The surface that the nanobody covered was almost entirely helical, a patch of small and nonpolar side chains set among acidic groups and a few lysines. It belonged to a STAS/SEC14 domain-containing protein from Hymenobacteraceae. All structures and binding effects described here were computed, not observed in an experiment.

Target sequence: MILFQNRLIVLEYRPGTDVLSVDWPSVSAYDLTEVERSLSTLVEYITNYDVKRLLIDSTKAVISPDLDMVEYQAIVTEFAYKLQKTRLQKSARIMHADLAREATSQQISEDISRKARLTVENRNFTDKAEALAWLTA

Starting nanobody (VHH) sequence: ELQLVESGGGLVQAGGSLTVSCAASGRTIGLYWIGWSRQAPGKERELVAVILMHEFERYADTVKGRFTISRDNAKNTLYLQMNSLKPEDTAMYYCAARRKYNHGIKYWGQGTQVTVSG

Modelled complex:
Amino acid sequence: MILFQNRLIVLEYRPGTDVLSVDWPSVSAYDLTEVERSLSTLVEYITNYDVKRLLIDSTKAVISPDLDMVEYQAIVTEFAYKLQKTRLQKSARIMHADLAREATSQQISEDISRKARLTVENRNFTDKAEALAWLTA
Amino acid sequence: ELQLVESGGGLVQAGGSLTVSCAASGRTIGLYWIGWSRQAPGKERELVAVILMHEFERYADTVKGRFTISRDNAKNTLYLQMNSLKPEDTAMYYCAARRKYNHGIKYWGQGTQVTVSG
Repeated sequence: MILFQNRLIVLEYRPGTDVLSVDWPSVSAYDLTEVERSLSTLVEYITNYDVKRLLIDSTKAVISPDLDMVEYQAIVTEFAYKLQKTRLQKSARIMHADLAREATSQQISEDISRKARLTVENRNFTDKAEALAWLTA
Repeated sequence: ELQLVESGGGLVQAGGSLTVSCAASGRTIGLYWIGWSRQAPGKERELVAVILMHEFERYADTVKGRFTISRDNAKNTLYLQMNSLKPEDTAMYYCAARRKYNHGIKYWGQGTQVTVSG
């Protein structure tokens, strides 16, 4: 069931497993405001539907080399922090092959763990079936 | 109505340290995404550090490990501690702020010059 769709994201929810799925958006410099709003909308749907399990597919996302990485990382950090304020229990991310992008995700997770109580169990995967098996176990 | 005034710039030798300050008035800085940008001669402005409402910090790779952003909400003041300064850090340093969902920096100070010699 599609709960929300705009140019950047599609939120698909499966009531039987209580899994919300989203493909991570491709991001360019002119998209940053819309990315920020889309991620805030995702948090609102997690809250309003009392979602327990999130699947983030990062495998197809393209991050423009012209992007202000400080601003982008700030937007992603606020998103990750807001997730800790929901009733979300588990979040699985299917990793992009780009190692530099993965290092950025690790830095954000470490920063949050130092400054906030973690309420969401997060795990990275290279395989979607493993991610879904872990989310639903 | 948010006003930002930088101070503390100056001449410093390579390897040295310097702290620049940004005094804010008209609004509390806690309501903004606030940070430091710099512009070297002939180059575009670049965001070097930002601090979020919840005290999370982000840094450009060129300054990470050397620069530390902080704020004092009681004094309505933002700081940038710059260590291990390099000639490449020579620039006009601007305090910069924006509101949520308003990409791009909307409020700028007049800047303070940092010059790293040697």

Residues are numbered sequentially along each chain, without an antibody numbering scheme. In the starting model, the binder's CDR1 lay over target A74 and I75, its CDR2 reached from V70 to K115, and its CDR3 met the region around E36. Framework residue L47 rested against target D68, V70 and E71. Each mutant was made from the best design so far and judged against it.

The R98->N mutant was predicted to lose affinity for the target. In the binder's CDR3, R98 had formed salt bridges with target E36 and E71. Asparagine, short and uncharged, probably could not span these carboxylates, although the mutant could not be placed reliably enough to show its contacts. The arginine stayed.

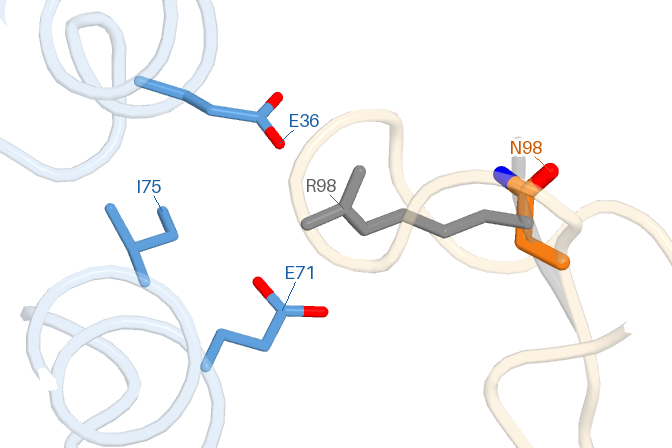
R98->N near target E36, E71 and I75, with the old side chain in gray, the new one in orange and target residues in blue. Only one of the repeated predictions is pictured each time, with dashes for its possible hydrogen bonds; some don't hold up in repeat predictions, and the text doesn't count them.

The computed effect of F56->P, in CDR2, was a reduction in binding. The phenylalanine ring had lain against target T77, Y81, D111, I112 and K115, joining two helical stretches. No dependable pose emerged for the mutant, but proline offers much less surface and restricts the backbone, and either could have contributed. The edit was dropped.

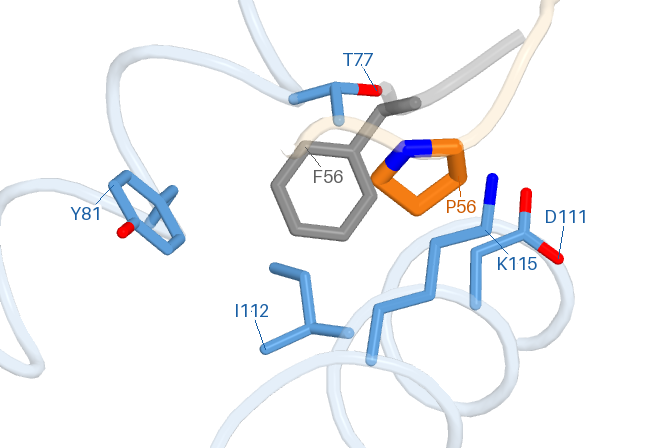
F56->P laid onto the earlier design's pose, with target T77, Y81, D111, I112 and K115.

For the W33->N mutant, in CDR1, the predicted affinity declined. The binder's tryptophan had covered target E36, A74 and I75 while donating a hydrogen bond to E78. The position of the asparagine was uncertain. Its amide could in principle supply a hydrogen bond, but hardly the broad face of an indole. W33 was kept.

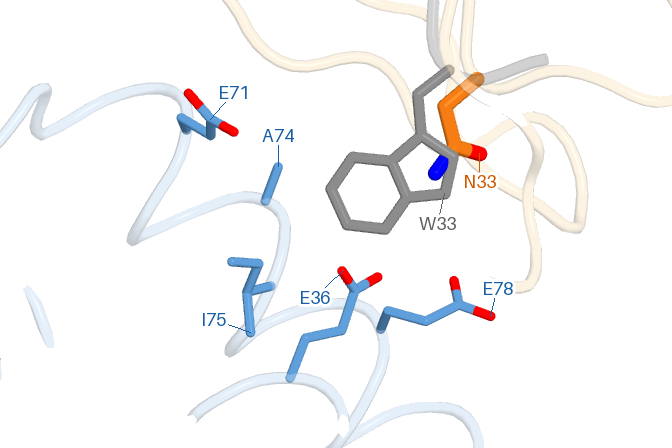
W33->N with target E36, E71, A74, I75 and E78.

The modelled effect of K100->S, in CDR3, on affinity was beneficial. The lysine had made a salt bridge with target E78, but had also brought its positive charge close to target K82. Serine only grazed E36, E78 and K82. Relief from repulsion may therefore have outweighed the lost ion pair, and this mutant became the best design so far.

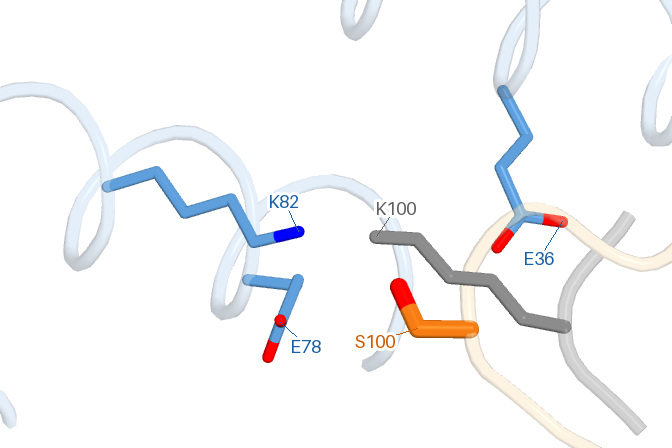
K100->S with target E36, E78 and K82.

Together, H54->S in CDR2 and H103->S in CDR3 were predicted to disfavor binding. H54 had leaned on target Y81, and H103 on target T33 and E36. Removing both rings plausibly reduced packing at separate parts of the interface, but there was no trustworthy pose, and neither edit could be blamed alone. Both were discarded.

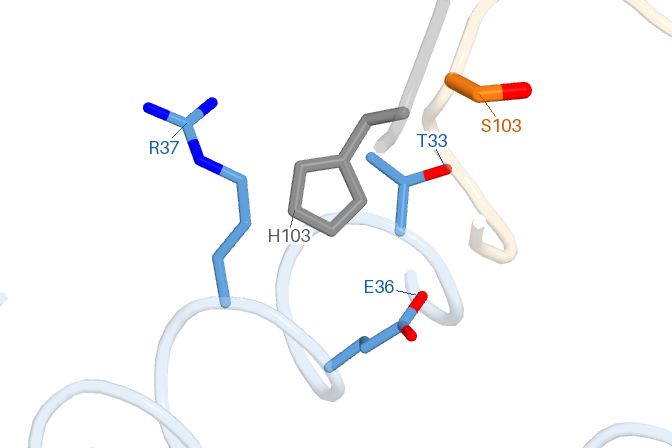
H103->S with target T33, E36 and R37.

With Y101->G, in CDR3, the predicted affinity rose sharply. The tyrosine had touched target E36 and S40 and formed a hydrogen bond with K82, while its backbone bonded to E36. Glycine kept only the backbone bond, so the contacts did not explain the gain. Perhaps the loop settled more easily without the bulky ring, or with the wider range of backbone angles open to glycine. The edit joined K100->S in the best design so far.

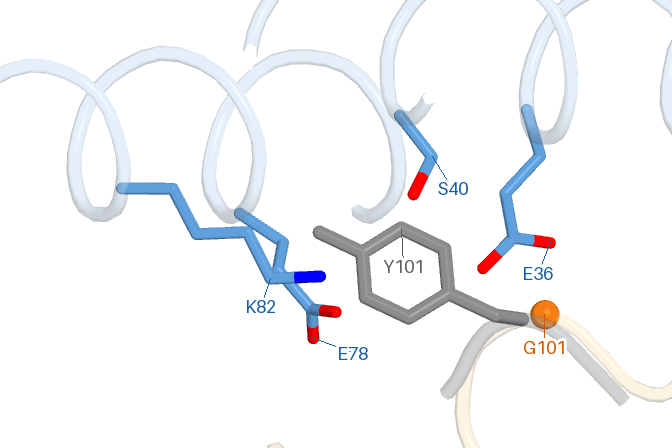
Y101->G with target E36, S40, E78 and K82.

The R58->I mutant, in CDR2, was expected to keep about the affinity of the best design so far. Arginine had lain along target Q73 and A74, with a hydrogen bond to T77 and a salt bridge to D111. Isoleucine gave up both polar links and rested on V70, Q73 and A74, while binder L47 lost touch with target D68. Nonpolar packing may have made up the difference. With no clear advantage to the change, R58 remained.

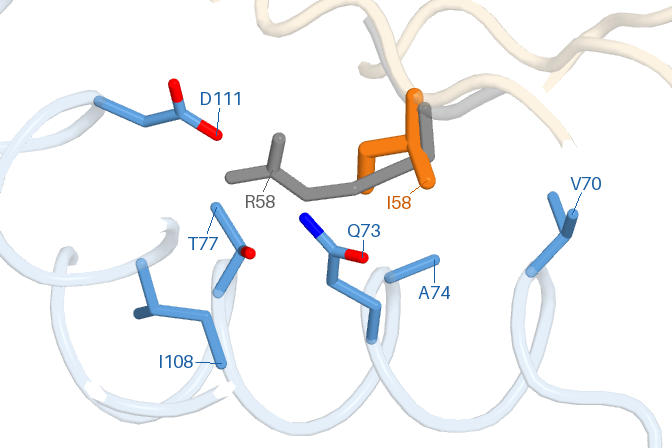
R58->I with target V70, Q73, A74, T77, I108 and D111.

The effect of H54->T on computed binding was a reduction. Threonine lay against target Y81, as histidine had, and the binder even gained contacts from W33 to target E36 and from V50 to target V70. These changes offered no evident reason for the decline, and the mutant was set aside.

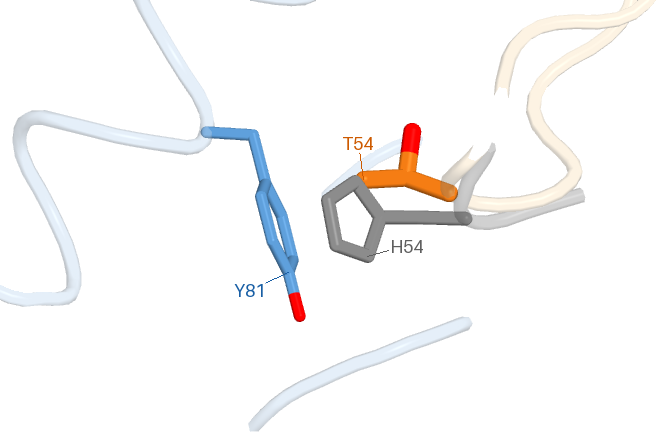
H54->T beside target Y81.

For the W33->H mutant, the modelled affinity declined steeply. Histidine preserved the hydrogen bond to target E78 but lost the tryptophan's packing against A74, I75 and E78. Elsewhere, binder L47 parted from target D68, and binder H103 lost a hydrogen bond to target E36. The polar link alone was apparently no substitute for a large ring spread over the helix, and tryptophan was retained.

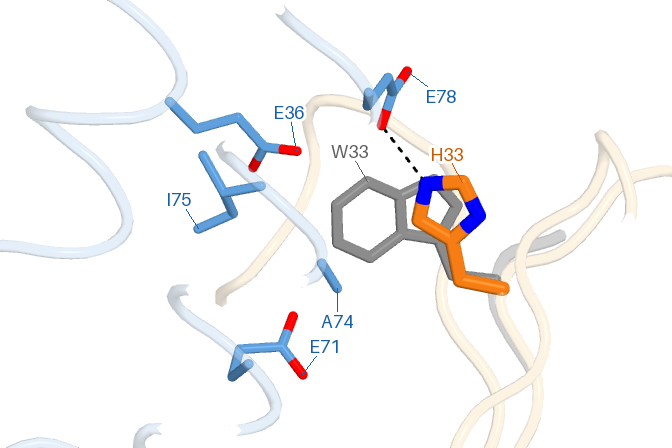
W33->H with target E36, E71, A74, I75 and E78.

The predicted effect of F56->R on affinity was strongly detrimental. Phenylalanine had occupied the space bordered by target T77, Y81, D111, I112 and K115, and the arginine mutant found no well-defined pose. Although D111 was a possible partner, the edit would have put a charge beside nonpolar I112 and positive K115, which seemed a poor exchange for a neutral ring. F56 stayed.

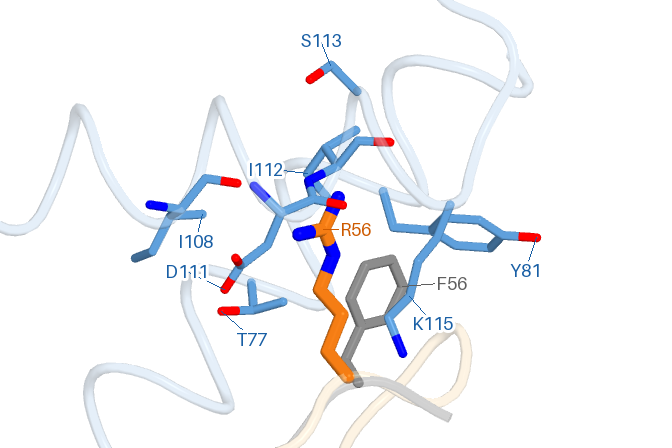
F56->R laid onto the earlier design's pose, with target residues including T77, Y81, D111, I112 and K115.

In combination, W33->N and G101->N heavily disfavored binding in the prediction. W33 had covered target A74, I75 and E78 and bonded to E78, while the G101 backbone had bonded to target E36. The new contacts could not be established. W33->N had already been unfavorable in the starting design, but the share due to G101->N was unknown. Neither was carried forward.

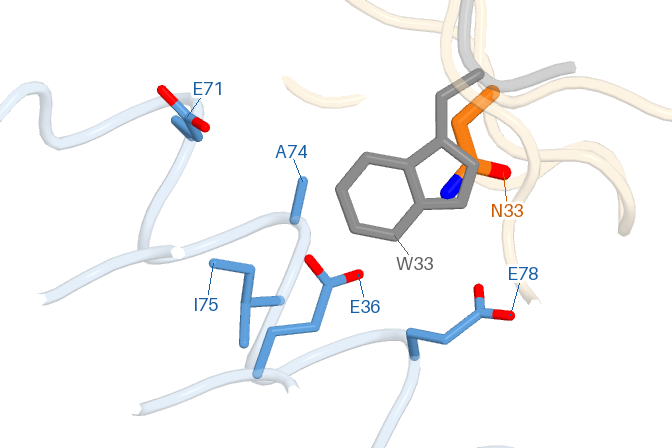
W33->N, one of the paired edits, with target E36, E71, A74, I75 and E78.

With M53->H and H54->T, both in CDR2, the computed affinity rose. Methionine had made no lasting contact with the target, whereas H53 brushed target E78. T54 maintained the contact with target Y81, and binder E55 lost its backbone hydrogen bond to target K115. Because H54->T alone had been unfavorable in the same background, the gain appeared to depend on M53->H, by itself or in concert with its neighbor. The faint new contact did little to explain it. Both edits entered the best design so far.

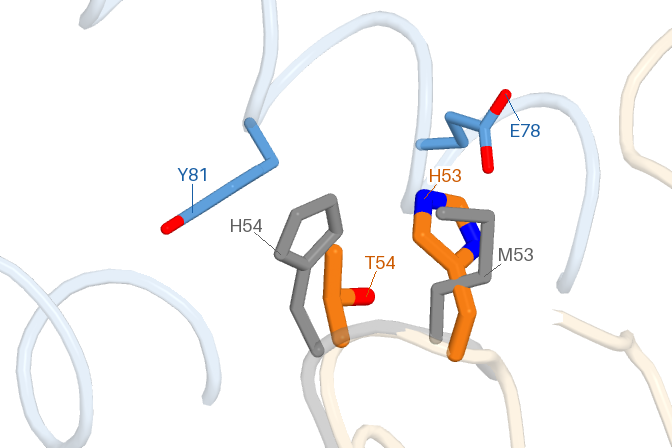
M53->H and H54->T with target E78 and Y81.

The R58->E mutant was predicted to lose a great deal of affinity. Glutamate still touched target Q73 and A74 and formed a hydrogen bond with T77, though it no longer packed against that threonine. In place of the salt bridge, it set a negative charge beside target D111. Since uncharged isoleucine had been tolerated, repulsion was a likelier cause than the missing bridge alone. The edit was rejected.

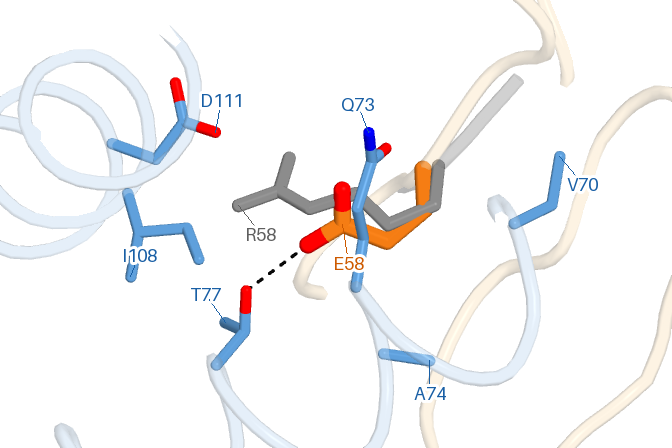
R58->E with target V70, Q73, A74, T77, I108 and D111.

The joint effect of L52->Y and Y59->F, in CDR2, was a large reduction in modelled binding. L52 had fitted against target A74 and T77, whereas Y59 had only skimmed target V70. The mutant's placement was unresolved. A tyrosine might have been too bulky for the leucine's place on the helix, but the edits were not tested separately, and both were left behind.

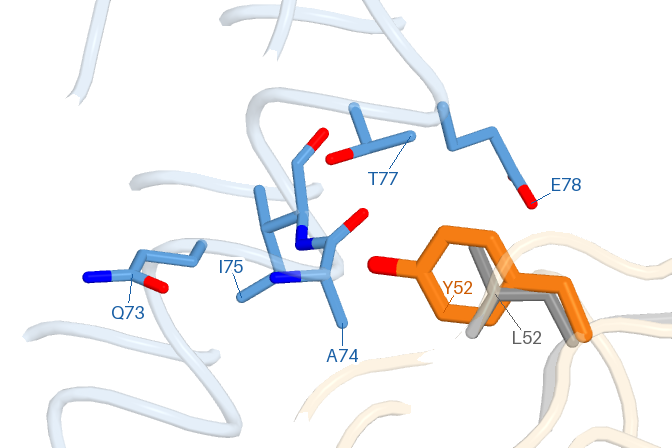
L52->Y laid onto the earlier design's pose, with target Q73, A74, I75, T77 and E78.

For the mutant carrying T28->S in CDR1 and T54->S in CDR2, the predicted affinity declined greatly. Binder position 28 made no consistent target contact with either side chain. S54 stayed against target Y81 and added a hydrogen bond to target E78, but binder W33 and S100 lost their own bonds to E78, and H103 lost its bond to target E36. The new bond may have come at the expense of a better network, though neither edit was isolated. Both threonines were kept.

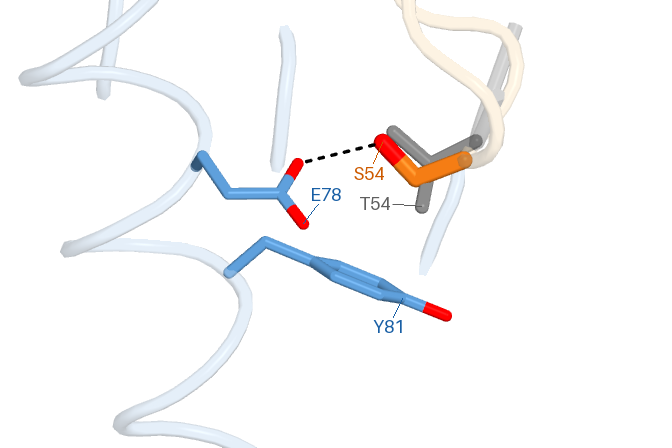
T54->S with target E78 and Y81.

The expected effect of T54->I with R98->F on affinity was severely detrimental. Isoleucine retained the contact with target Y81 and also reached E78, but phenylalanine found no stable partner where arginine had bridged target E36 and E71. Binder E55 regained its backbone bond to target K115, and L47 lost contact with target D68. The missing salt bridges were a plausible cause, in keeping with R98->N, although T54->I could also have contributed. The pair was not adopted.

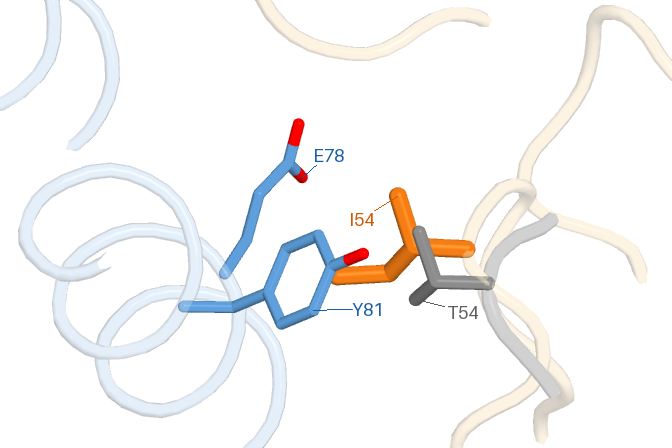
T54->I with target E78 and Y81.

R58->Y was computed to disfavor binding strongly. Like arginine, tyrosine lay against target Q73, A74 and T77 and bonded to T77. A neutral hydrogen bond replaced the salt bridge to target D111, and binder V50 gained contact with target V70. Such similar contacts did not account for so large a loss, nor did the absent charge, given the result with isoleucine. A rigid ring may have fitted this site poorly. Arginine was retained.

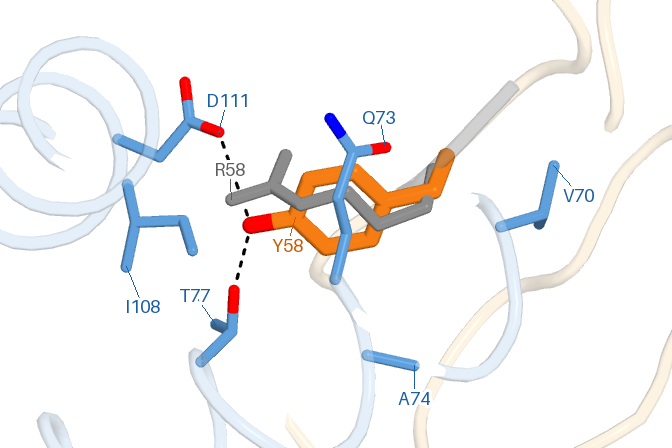
R58->Y with target V70, Q73, A74, T77, I108 and D111.

The best design overall carried M53->H, H54->T, K100->S and Y101->G. It was predicted to bind far better than the starting nanobody, and its interface was modelled with confidence.

Final sequence: ELQLVESGGGLVQAGGSLTVSCAASGRTIGLYWIGWSRQAPGKERELVAVILHTEFERYADTVKGRFTISRDNAKNTLYLQMNSLKPEDTAMYYCAARRSGNHGIKYWGQGTQVTVSG

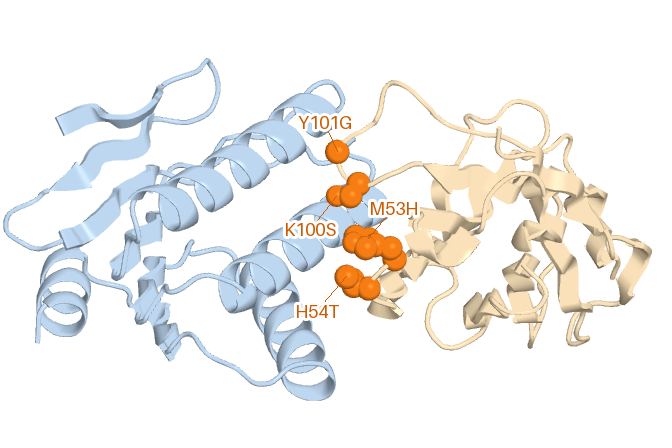
The whole final complex, with the target in pale blue, the binder in pale orange and the side chains that differ from the start as orange spheres.

Against this target, the predictions favored a binder that laid aromatic and aliphatic side chains across the helices. Tryptophan at binder position 33 covered target A74 and I75 while bonding to E78, and phenylalanine at 56 sat among target T77, Y81 and I112. Leucines at 47 and 52 extended this packing. The target's acidic groups were met by arginine at 98, bridging E36 and E71, and by hydrogen bonds from binder S100, H103 and the G101 backbone. At 58, arginine paired with target D111, although isoleucine served about as well. Small residues were preferred in CDR3, serine at 100 and especially glycine at 101, and threonine at 54 was favored only in company with histidine at 53.

The predictions argued against smaller polar residues at binder positions 33 and 98, proline or arginine at 56, and tyrosine at 58 or 101. They also argued against placing like charges together, whether binder K100 near target K82 or binder E58 near target D111. Added contacts were an unreliable guide, and the favored design kept its large anchoring side chains while carrying less bulk and less charge in CDR3.